# Nanobody edits against a braconid chemosensory protein

Target, a chemosensory protein from Braconidae (possibly a single domain): MKYYGVIVIGIVFAAVSCEELYSDKYDVLNVEEVLAHDELRDTYYNCFMDRGPCAEDADYWKGNFPEAVVTNCRKCTEWQKVAFDKIADWYSSHQPDNWNSLIDKMLQEAKARNIEDRK

Starting nanobody, numbered sequentially along the chain: QVQLVESGGGLVQAGDSLRLACAASGITSRIAKMGWFRQAPGKEREYIARIRVSDGETYYADSVKGRYTISRDNAKNTAYLQMNSLKPEDTANYYCAAHVNIYPGYIPFVYLYWGQGTQVTVSS

Structure prediction before any mutation:
């Protein structure tokens, strides 16, 4: 078995990086626990759908979500990518129509804000 | 757009095996996952199995774990569900589902598609 010494080359990439990731401030949410509790889960969904109030973390993510969708999460942290995959899996197994409705709303919102699609 | 067509359903006896197929067409290069859910009369929809295209990782619901096997033929864009040791409780309409990336190259942002279903009836 061969080991590759991966020397961090982040210095070079930091010099050319032009795009910051979304804040990781809320990357502590227990996504599995939220999905398991109907009232809490639906509070987040209703926040995103403009059908209810938003907690601080939901409000932050809601503001970035249309861009995240149309850029395929280019600015997402790795935690956020994993979290969204878990959320999509849950909705595909339990409420697929609600997931598609959310995505449709986010695509419409991105168009309204003139956010450029990723090609 | 992705279109999904299920086949292989039918009437079988308890203990029998049956193999379902789901052929995908359209923008199949964007399919990230394929899977199956079922719905019996008067019951809630149950997501029972899925396979991730990129690495073949699988998921199974506890109700079918050990009896069902999902697989995929990448060249044909076709998912298969091998159902063994069938029970009357497995009687349901079986729907193929696909997670389709909105843009090339990624999960997590997918749009969900499903087919029209194929009926499986297991008599005792």
């Amino acid at each position: 078995m061969k080991y590759y010494g991966v020397i961090v080359i982040g210095i070079v990439f930091a010099a050319v990086s032009c795009e910051e990731l979304y804040s990781d401030k809320y990357d502590v949410l227990n996504v599995e626990e939220v999905l398991a509790h109907d009232e809490l889960r639906d509070t987040y969904y209703n926040c995103f759908m403009d059908r209810g109030p938003c907690a601080e973390d939901a409000d932050y993510w809601k503001g970035n979500f249309p861009e995240a969708v149309v850029t395929n999460c280019r600015k997402c942290t790795e935690w956020q990518k994993v979290a969204f995959d878990k959320i999509a899996d849950w909705y595909s197994s339990h409420q697929p129509d609600n997931w598609n409705s959310l995505i449709d709303k986010m695509l419409q919102e991105a168009k309204a804000r003139n956010i450029e699609d990723r090609k | 757009q992705v279109q999904l067509v299920e086949s292989g359903g039918g009437l079988v006896q308890a203990g029998d095996s049956l193999r379902l197929a789901c052929a995908a067409s359209g923008i199949t290069s964007r399919i990230a996952k394929m899977g199956w859910f079922r719905q019996a009369p008067g019951k809630e929809r149950e997501y029972i199995a899925r396979i991730r295209v990129s690495d073949g990782e699988t998921y199974y619901a506890d109700s079918v774990k050990g009896r069902y096997t999902i697989s995929r033929d990448n060249a044909k864009n076709t998912a298969y569900l091998q159902m063994n040791s069938l029970k009357p409780e497995d009687t349901a309409n079986y729907y193929c589902a696909a997670h389709v990336n909105i843009y090339p190259g990624y999960i997590p942002f997918v749009y969900l598609y499903w087919g029209q279903g194929t009926q499986v009836t297991v008599s005792s």

All structures and binding outcomes here come from computation, and none has been measured.

## Y111V

The first mutant carries Y111V in CDR3 and is predicted to weaken binding. In the template, here the starting design, Y111 lies against target N100, I103 and D104 and hydrogen-bonds to D104. With valine, the model finds no reliable placement for the nanobody. Valine is short and has no hydroxyl, so it probably can neither cover this helical surface nor reach the carboxylate. Y111 stays.

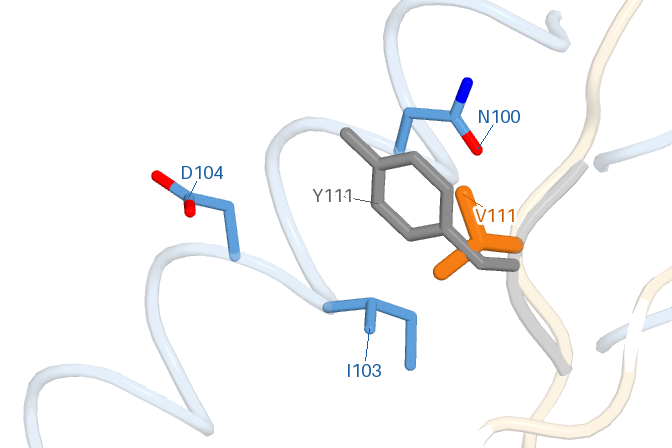
Y111V beside target N100, I103 and D104, with the old side chain gray, the new one orange and target residues blue. Each close-up shows one of several predicted models, with close polar atoms joined by dashes; some don't hold up in repeat predictions, and the text doesn't count them.

## I102L

With I102L in CDR3, the nanobody is more likely to bind, by the model. Both side chains rest on target I103, so the hydrophobic pairing is preserved. The new contacts appear farther along the loop, where binder Y106 gains a backbone hydrogen bond to target N72 and settles against K81. Moving the side-chain branch away from the backbone may let the loop sit more comfortably. This mutant becomes the template.

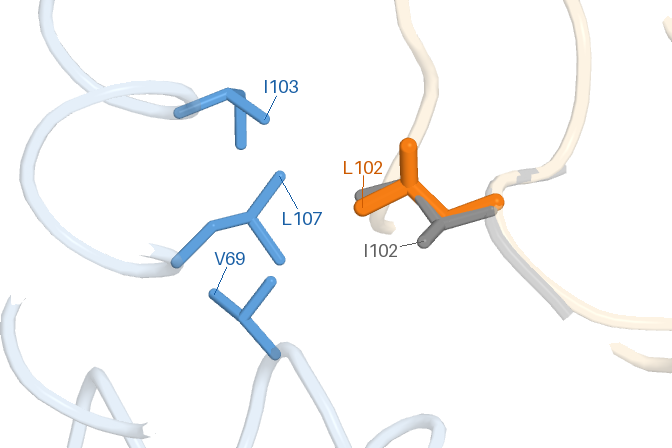
I102L near target V69, I103 and L107.

## Y103P

Y103P, at the next CDR3 position, comes out far behind in the prediction. The template's Y103 touches target V70 and D117 and hydrogen-bonds to the aspartate, whereas the mutant has no dependable modelled complex. Proline removes the aromatic ring and hydroxyl and also restricts the backbone, and any of these changes could contribute. The edit is dropped.

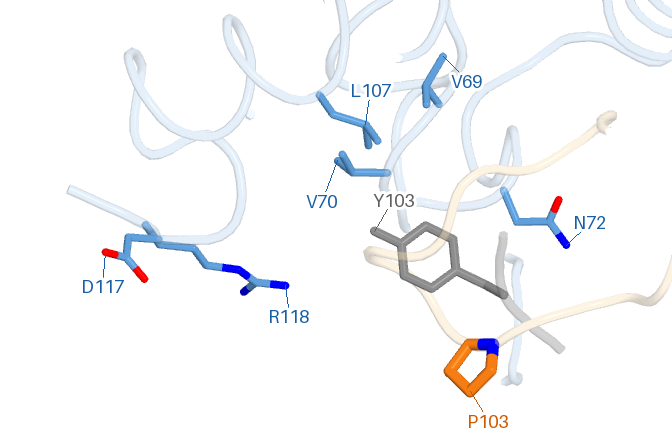
Y103P with target V69, V70, N72, L107, D117 and R118.

## Y103G and V110W

Combining Y103G and V110W in CDR3 is predicted to weaken binding greatly. Glycine gives up the side chain that meets target V70 and D117, while tryptophan adds considerable bulk where V110 makes a backbone hydrogen bond to target W99. The model cannot place the mutant with confidence. Losing the tyrosine may be enough, as the proline result suggests, but the effects of the two edits cannot be separated. Neither is kept.

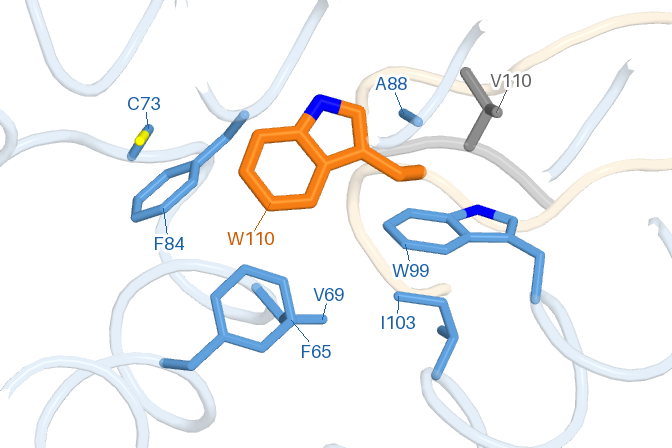
V110W among target F65, V69, C73, F84, A88, W99 and I103.

## Y106S

The CDR3 edit Y106S leaves predicted binding about the same. Y106 hydrogen-bonds through its backbone to target N72, and it also lies against K81 and bonds to that residue's backbone. Serine only grazes N72, and binder P104 loses its own backbone bond to N72. These losses cost little, which suggests that the tyrosine's contacts are dispensable in this template. With no gain from the edit, Y106 remains.

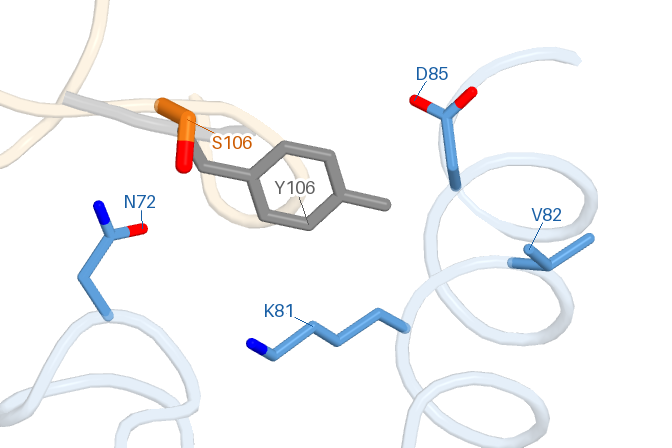
Y106S near target N72, K81, V82 and D85.

## P108F

P108F makes the nanobody much less likely to bind, by the model. In the template, this CDR3 proline nestles against target C73, F84 and D85. The phenylalanine mutant yields no trustworthy arrangement of the two chains. A rigid ring may fit poorly here and offers the acidic D85 no polar partner, while the loop also loses the constraint of proline. The template is unchanged.

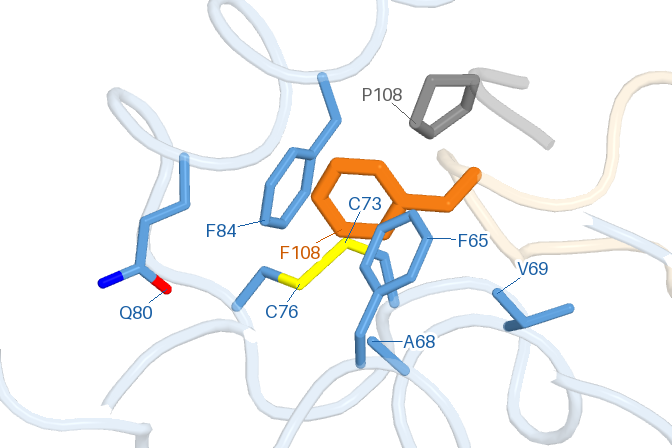
P108F laid onto the earlier design's pose, with target F65, A68, V69, C73, C76, Q80 and F84.

## H99Y and P108R

Together, the CDR3 edits H99Y and P108R are predicted to strengthen binding. Y99 rests on target S92 as the histidine did. R108 keeps proline's contacts with target C73 and D85, gives up F84 and forms a salt bridge with D85. It also lies along K81, bonds to that residue's backbone, and uses its own backbone to hydrogen-bond to N72.

The surrounding loop adjusts. Binder Y106 picks up target T71, N72 and K119, although it and P104 lose their backbone bonds to N72, and binder Y103 no longer presses against D117. A flexible, positive side chain beside an aspartate is a plausible source of the gain, but this mutant does not isolate either edit. Both enter the template.

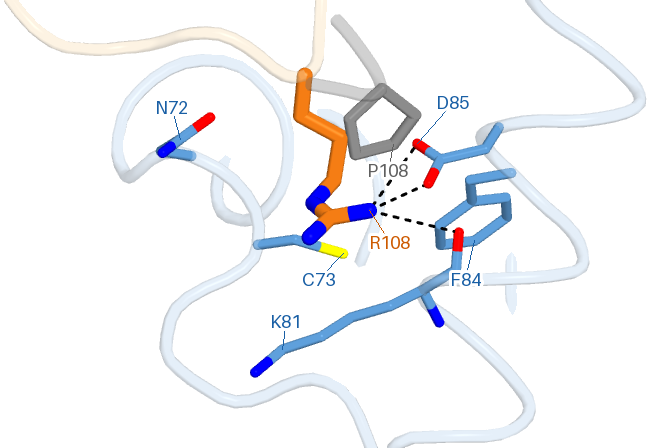
P108R with target N72, C73, K81, F84 and D85.

## V110F

The mutant with V110F in CDR3 comes out ahead in the prediction. Valine contributes only a backbone hydrogen bond to target W99. Phenylalanine keeps this bond and lays its ring against A88, S92 and W99, apparently filling space that valine leaves open between small residues and the tryptophan. Elsewhere, binder Y103 regains its packing on target D117 and L112 meets P96, while Y106 leaves K119. F110 is carried forward.

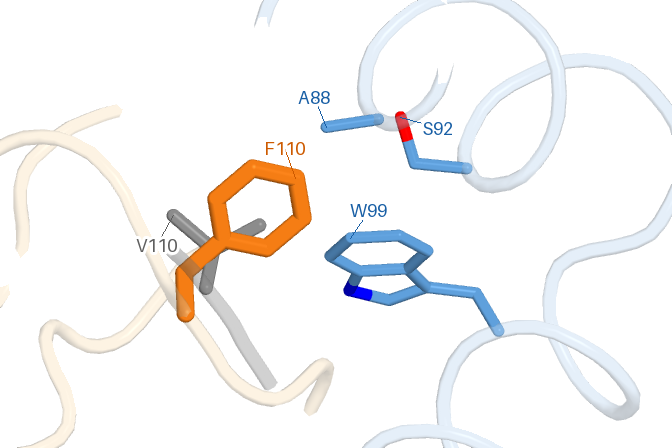
V110F beside target A88, S92 and W99.

## R108E

Reversing a CDR3 charge with R108E is predicted to weaken binding. Arginine's salt bridge with target D85 and its contacts with N72, C73 and K81 give way to faint contact with D85 and A88. Repulsion between glutamate and D85 is a likely cause. Binder I107 moves onto target C73 and K81, and P104 recovers its bond to N72, but L102 loses target I103 and F109 loses W99, suggesting a disturbance across the loop. R108 is retained.

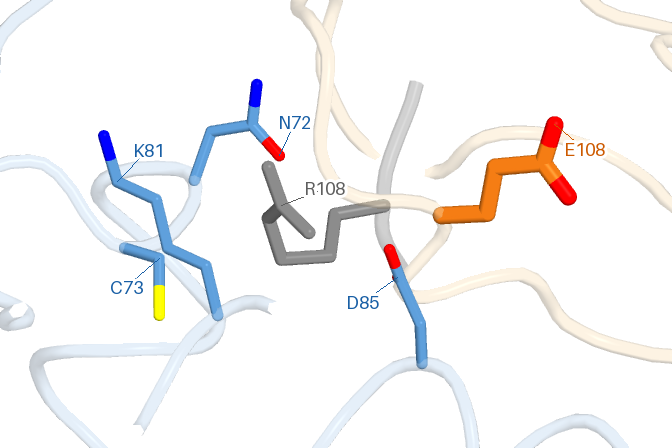
R108E with target N72, C73, K81 and D85.

## Y99V

By the model, Y99V in CDR3 leaves the nanobody far less likely to bind. Y99 only brushes target S92 in the current template, valine has no consistent target contact, and binder L112 gains a contact with target W99. These small differences do not explain so large a decline. The ring may support the shape of CDR3, or the branched valine may distort it. The template keeps Y99.

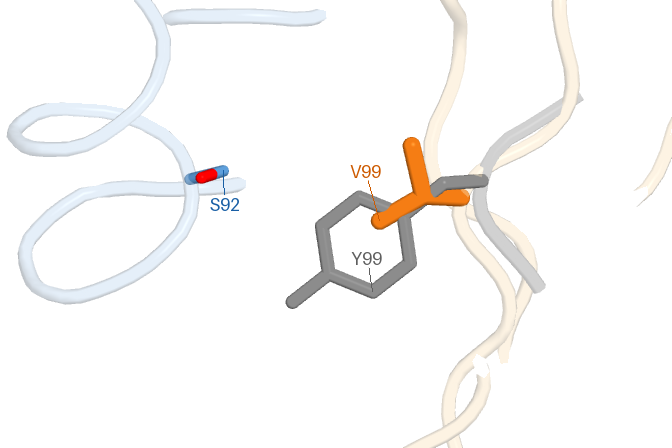
Y99V near target S92.

## R108F

R108F falls behind the template in the prediction. Phenylalanine still lies against target C73 and K81, but the hydrogen bonds to N72 and K81 and the salt bridge with D85 disappear. Binder Y99 sits more firmly on target S92 without making up the difference. Alongside the glutamate and earlier phenylalanine results, this suggests that arginine's charge and hydrogen bonding matter more than bulk. The edit is discarded.

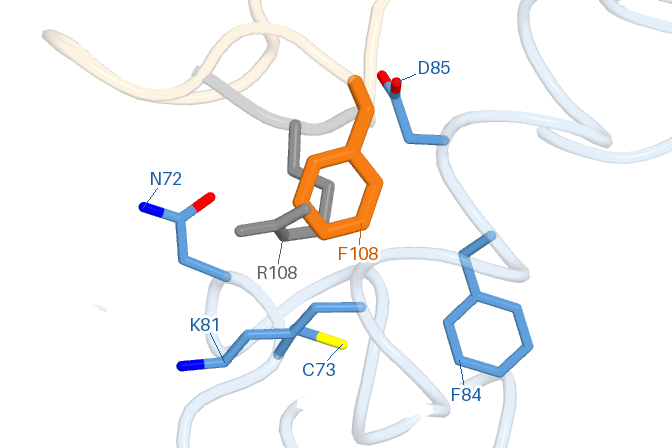
R108F with target N72, C73, K81, F84 and D85.

## K33R

K33R, in CDR1, makes no appreciable difference to predicted binding. K33 forms salt bridges with target D85 and D89 in the starting design, but it has no persistent target contact in the current template, and neither does arginine. An exchange that preserves charge at a disengaged position would be expected to matter little. K33 stays.

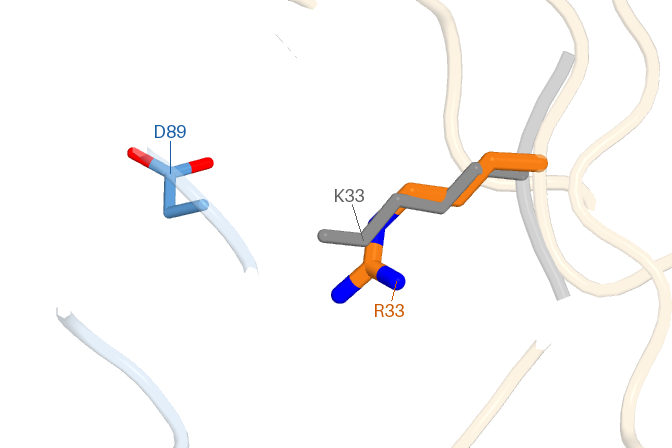
K33R near target D89.

## Y99N and Y103V

The CDR3 pair Y99N and Y103V is predicted to weaken binding sharply. In the template, Y99 lightly touches target S92 and Y103 lies against V70 and D117. With both rings gone, no convincing complex emerges. The blame cannot be apportioned, although the result agrees with the earlier losses on replacing either tyrosine. Both edits are set aside.

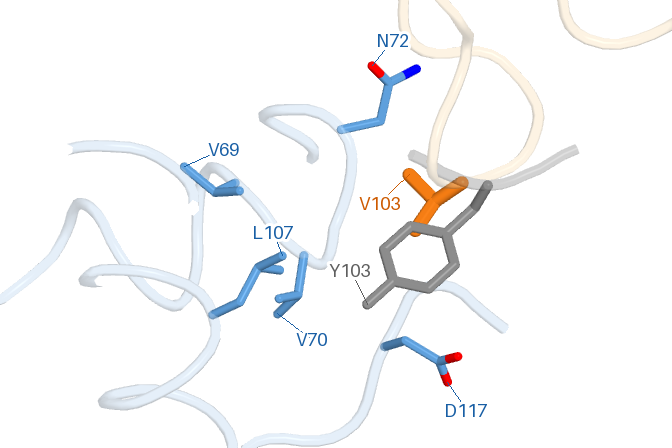
Y103V laid onto the earlier design's pose, with target V69, V70, N72, L107 and D117.

## Y111D

With Y111D in CDR3, the mutant comes out far behind in the prediction. Tyrosine's packing on target N100, I103 and D104 is lost, along with its hydrogen bond to D104, and a negative charge now sits close to that aspartate. Valine also removes the ring and hydroxyl, so repulsion may be the added penalty that makes this decline larger. Y111 remains in the template.

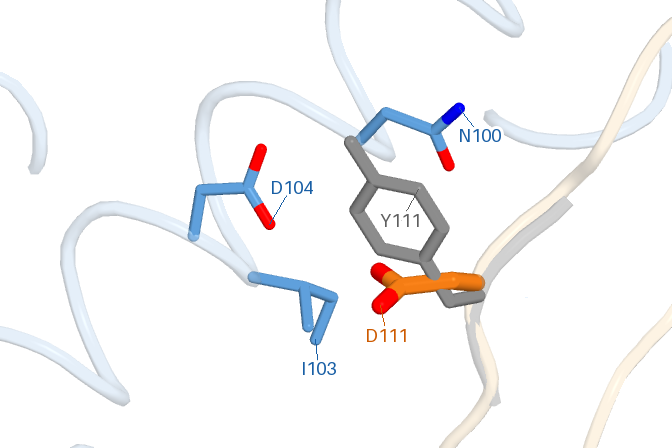
Y111D beside target N100, I103 and D104.

## I107Y

I107Y in CDR3 is predicted to strengthen binding. Isoleucine makes only glancing contact with target N72. Tyrosine packs against it and hydrogen-bonds to the backbone of V69, V70 and N72, where a target helix gives way to a loop. Its hydroxyl can engage exposed backbone groups as isoleucine cannot, which probably outweighs the lost contact between binder Y103 and target V70. The edit is kept.

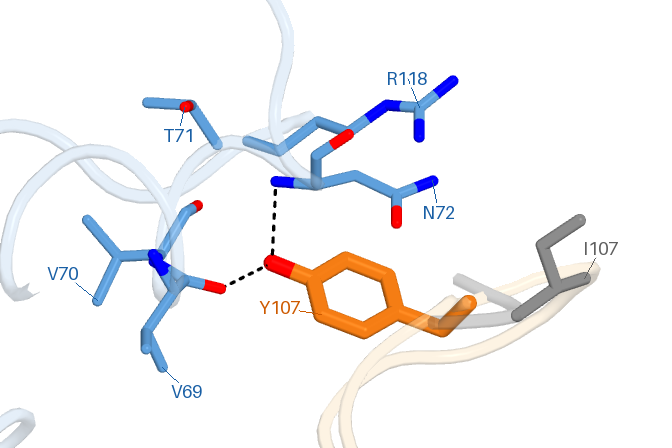
I107Y with target V69, V70, T71, N72 and R118.

## The resulting design

The best design overall carries H99Y, I102L, I107Y, P108R and V110F. Its modelled interface is confident, and it is much more likely to bind than the starting nanobody, by the model.

Final sequence: QVQLVESGGGLVQAGDSLRLACAASGITSRIAKMGWFRQAPGKEREYIARIRVSDGETYYADSVKGRYTISRDNAKNTAYLQMNSLKPEDTANYYCAAYVNLYPGYYRFFYLYWGQGTQVTVSS

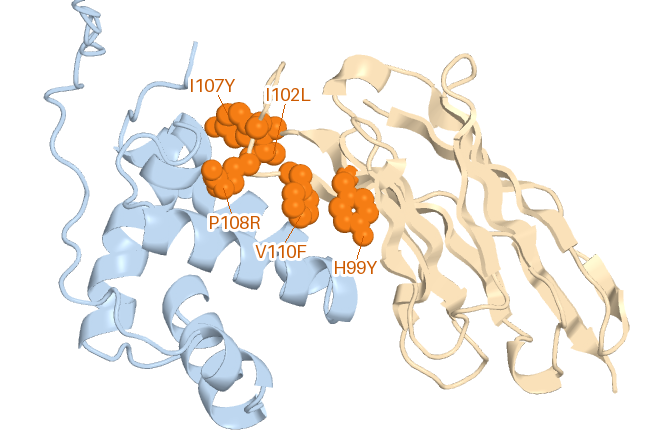
The whole final complex, with the target pale blue, the binder pale orange and side chains that differ from the start shown as orange spheres.

## What this target wants from a binder

The predictions favor a CDR3 that combines hydrophobic packing with well-placed polar groups. Binder F109, never edited, sits among target F65, A68, V69, N72, C73 and F84. Beside it, phenylalanine at 110 covers target A88, S92 and W99, and leucine at 102 meets target I103 and L107. Binder L112 and the framework residues F37, R45, Y47 and W114, also untested, extend the interface over target S92, S93, P96 and D97.

The favored polar partners are arginine at binder position 108 for target D85, and tyrosines at 111 for D104, at 103 for D117 and at 107 for the backbone around V69 to N72. Tyrosine is also worth keeping at binder position 99, despite its scant target contact. Serine at 106 and arginine at 33 are tolerated without predicted benefit.

The model disfavors acidic side chains facing target D85 or D104, phenylalanine at binder position 108, and smaller replacements for the tyrosines at 99, 103 and 111.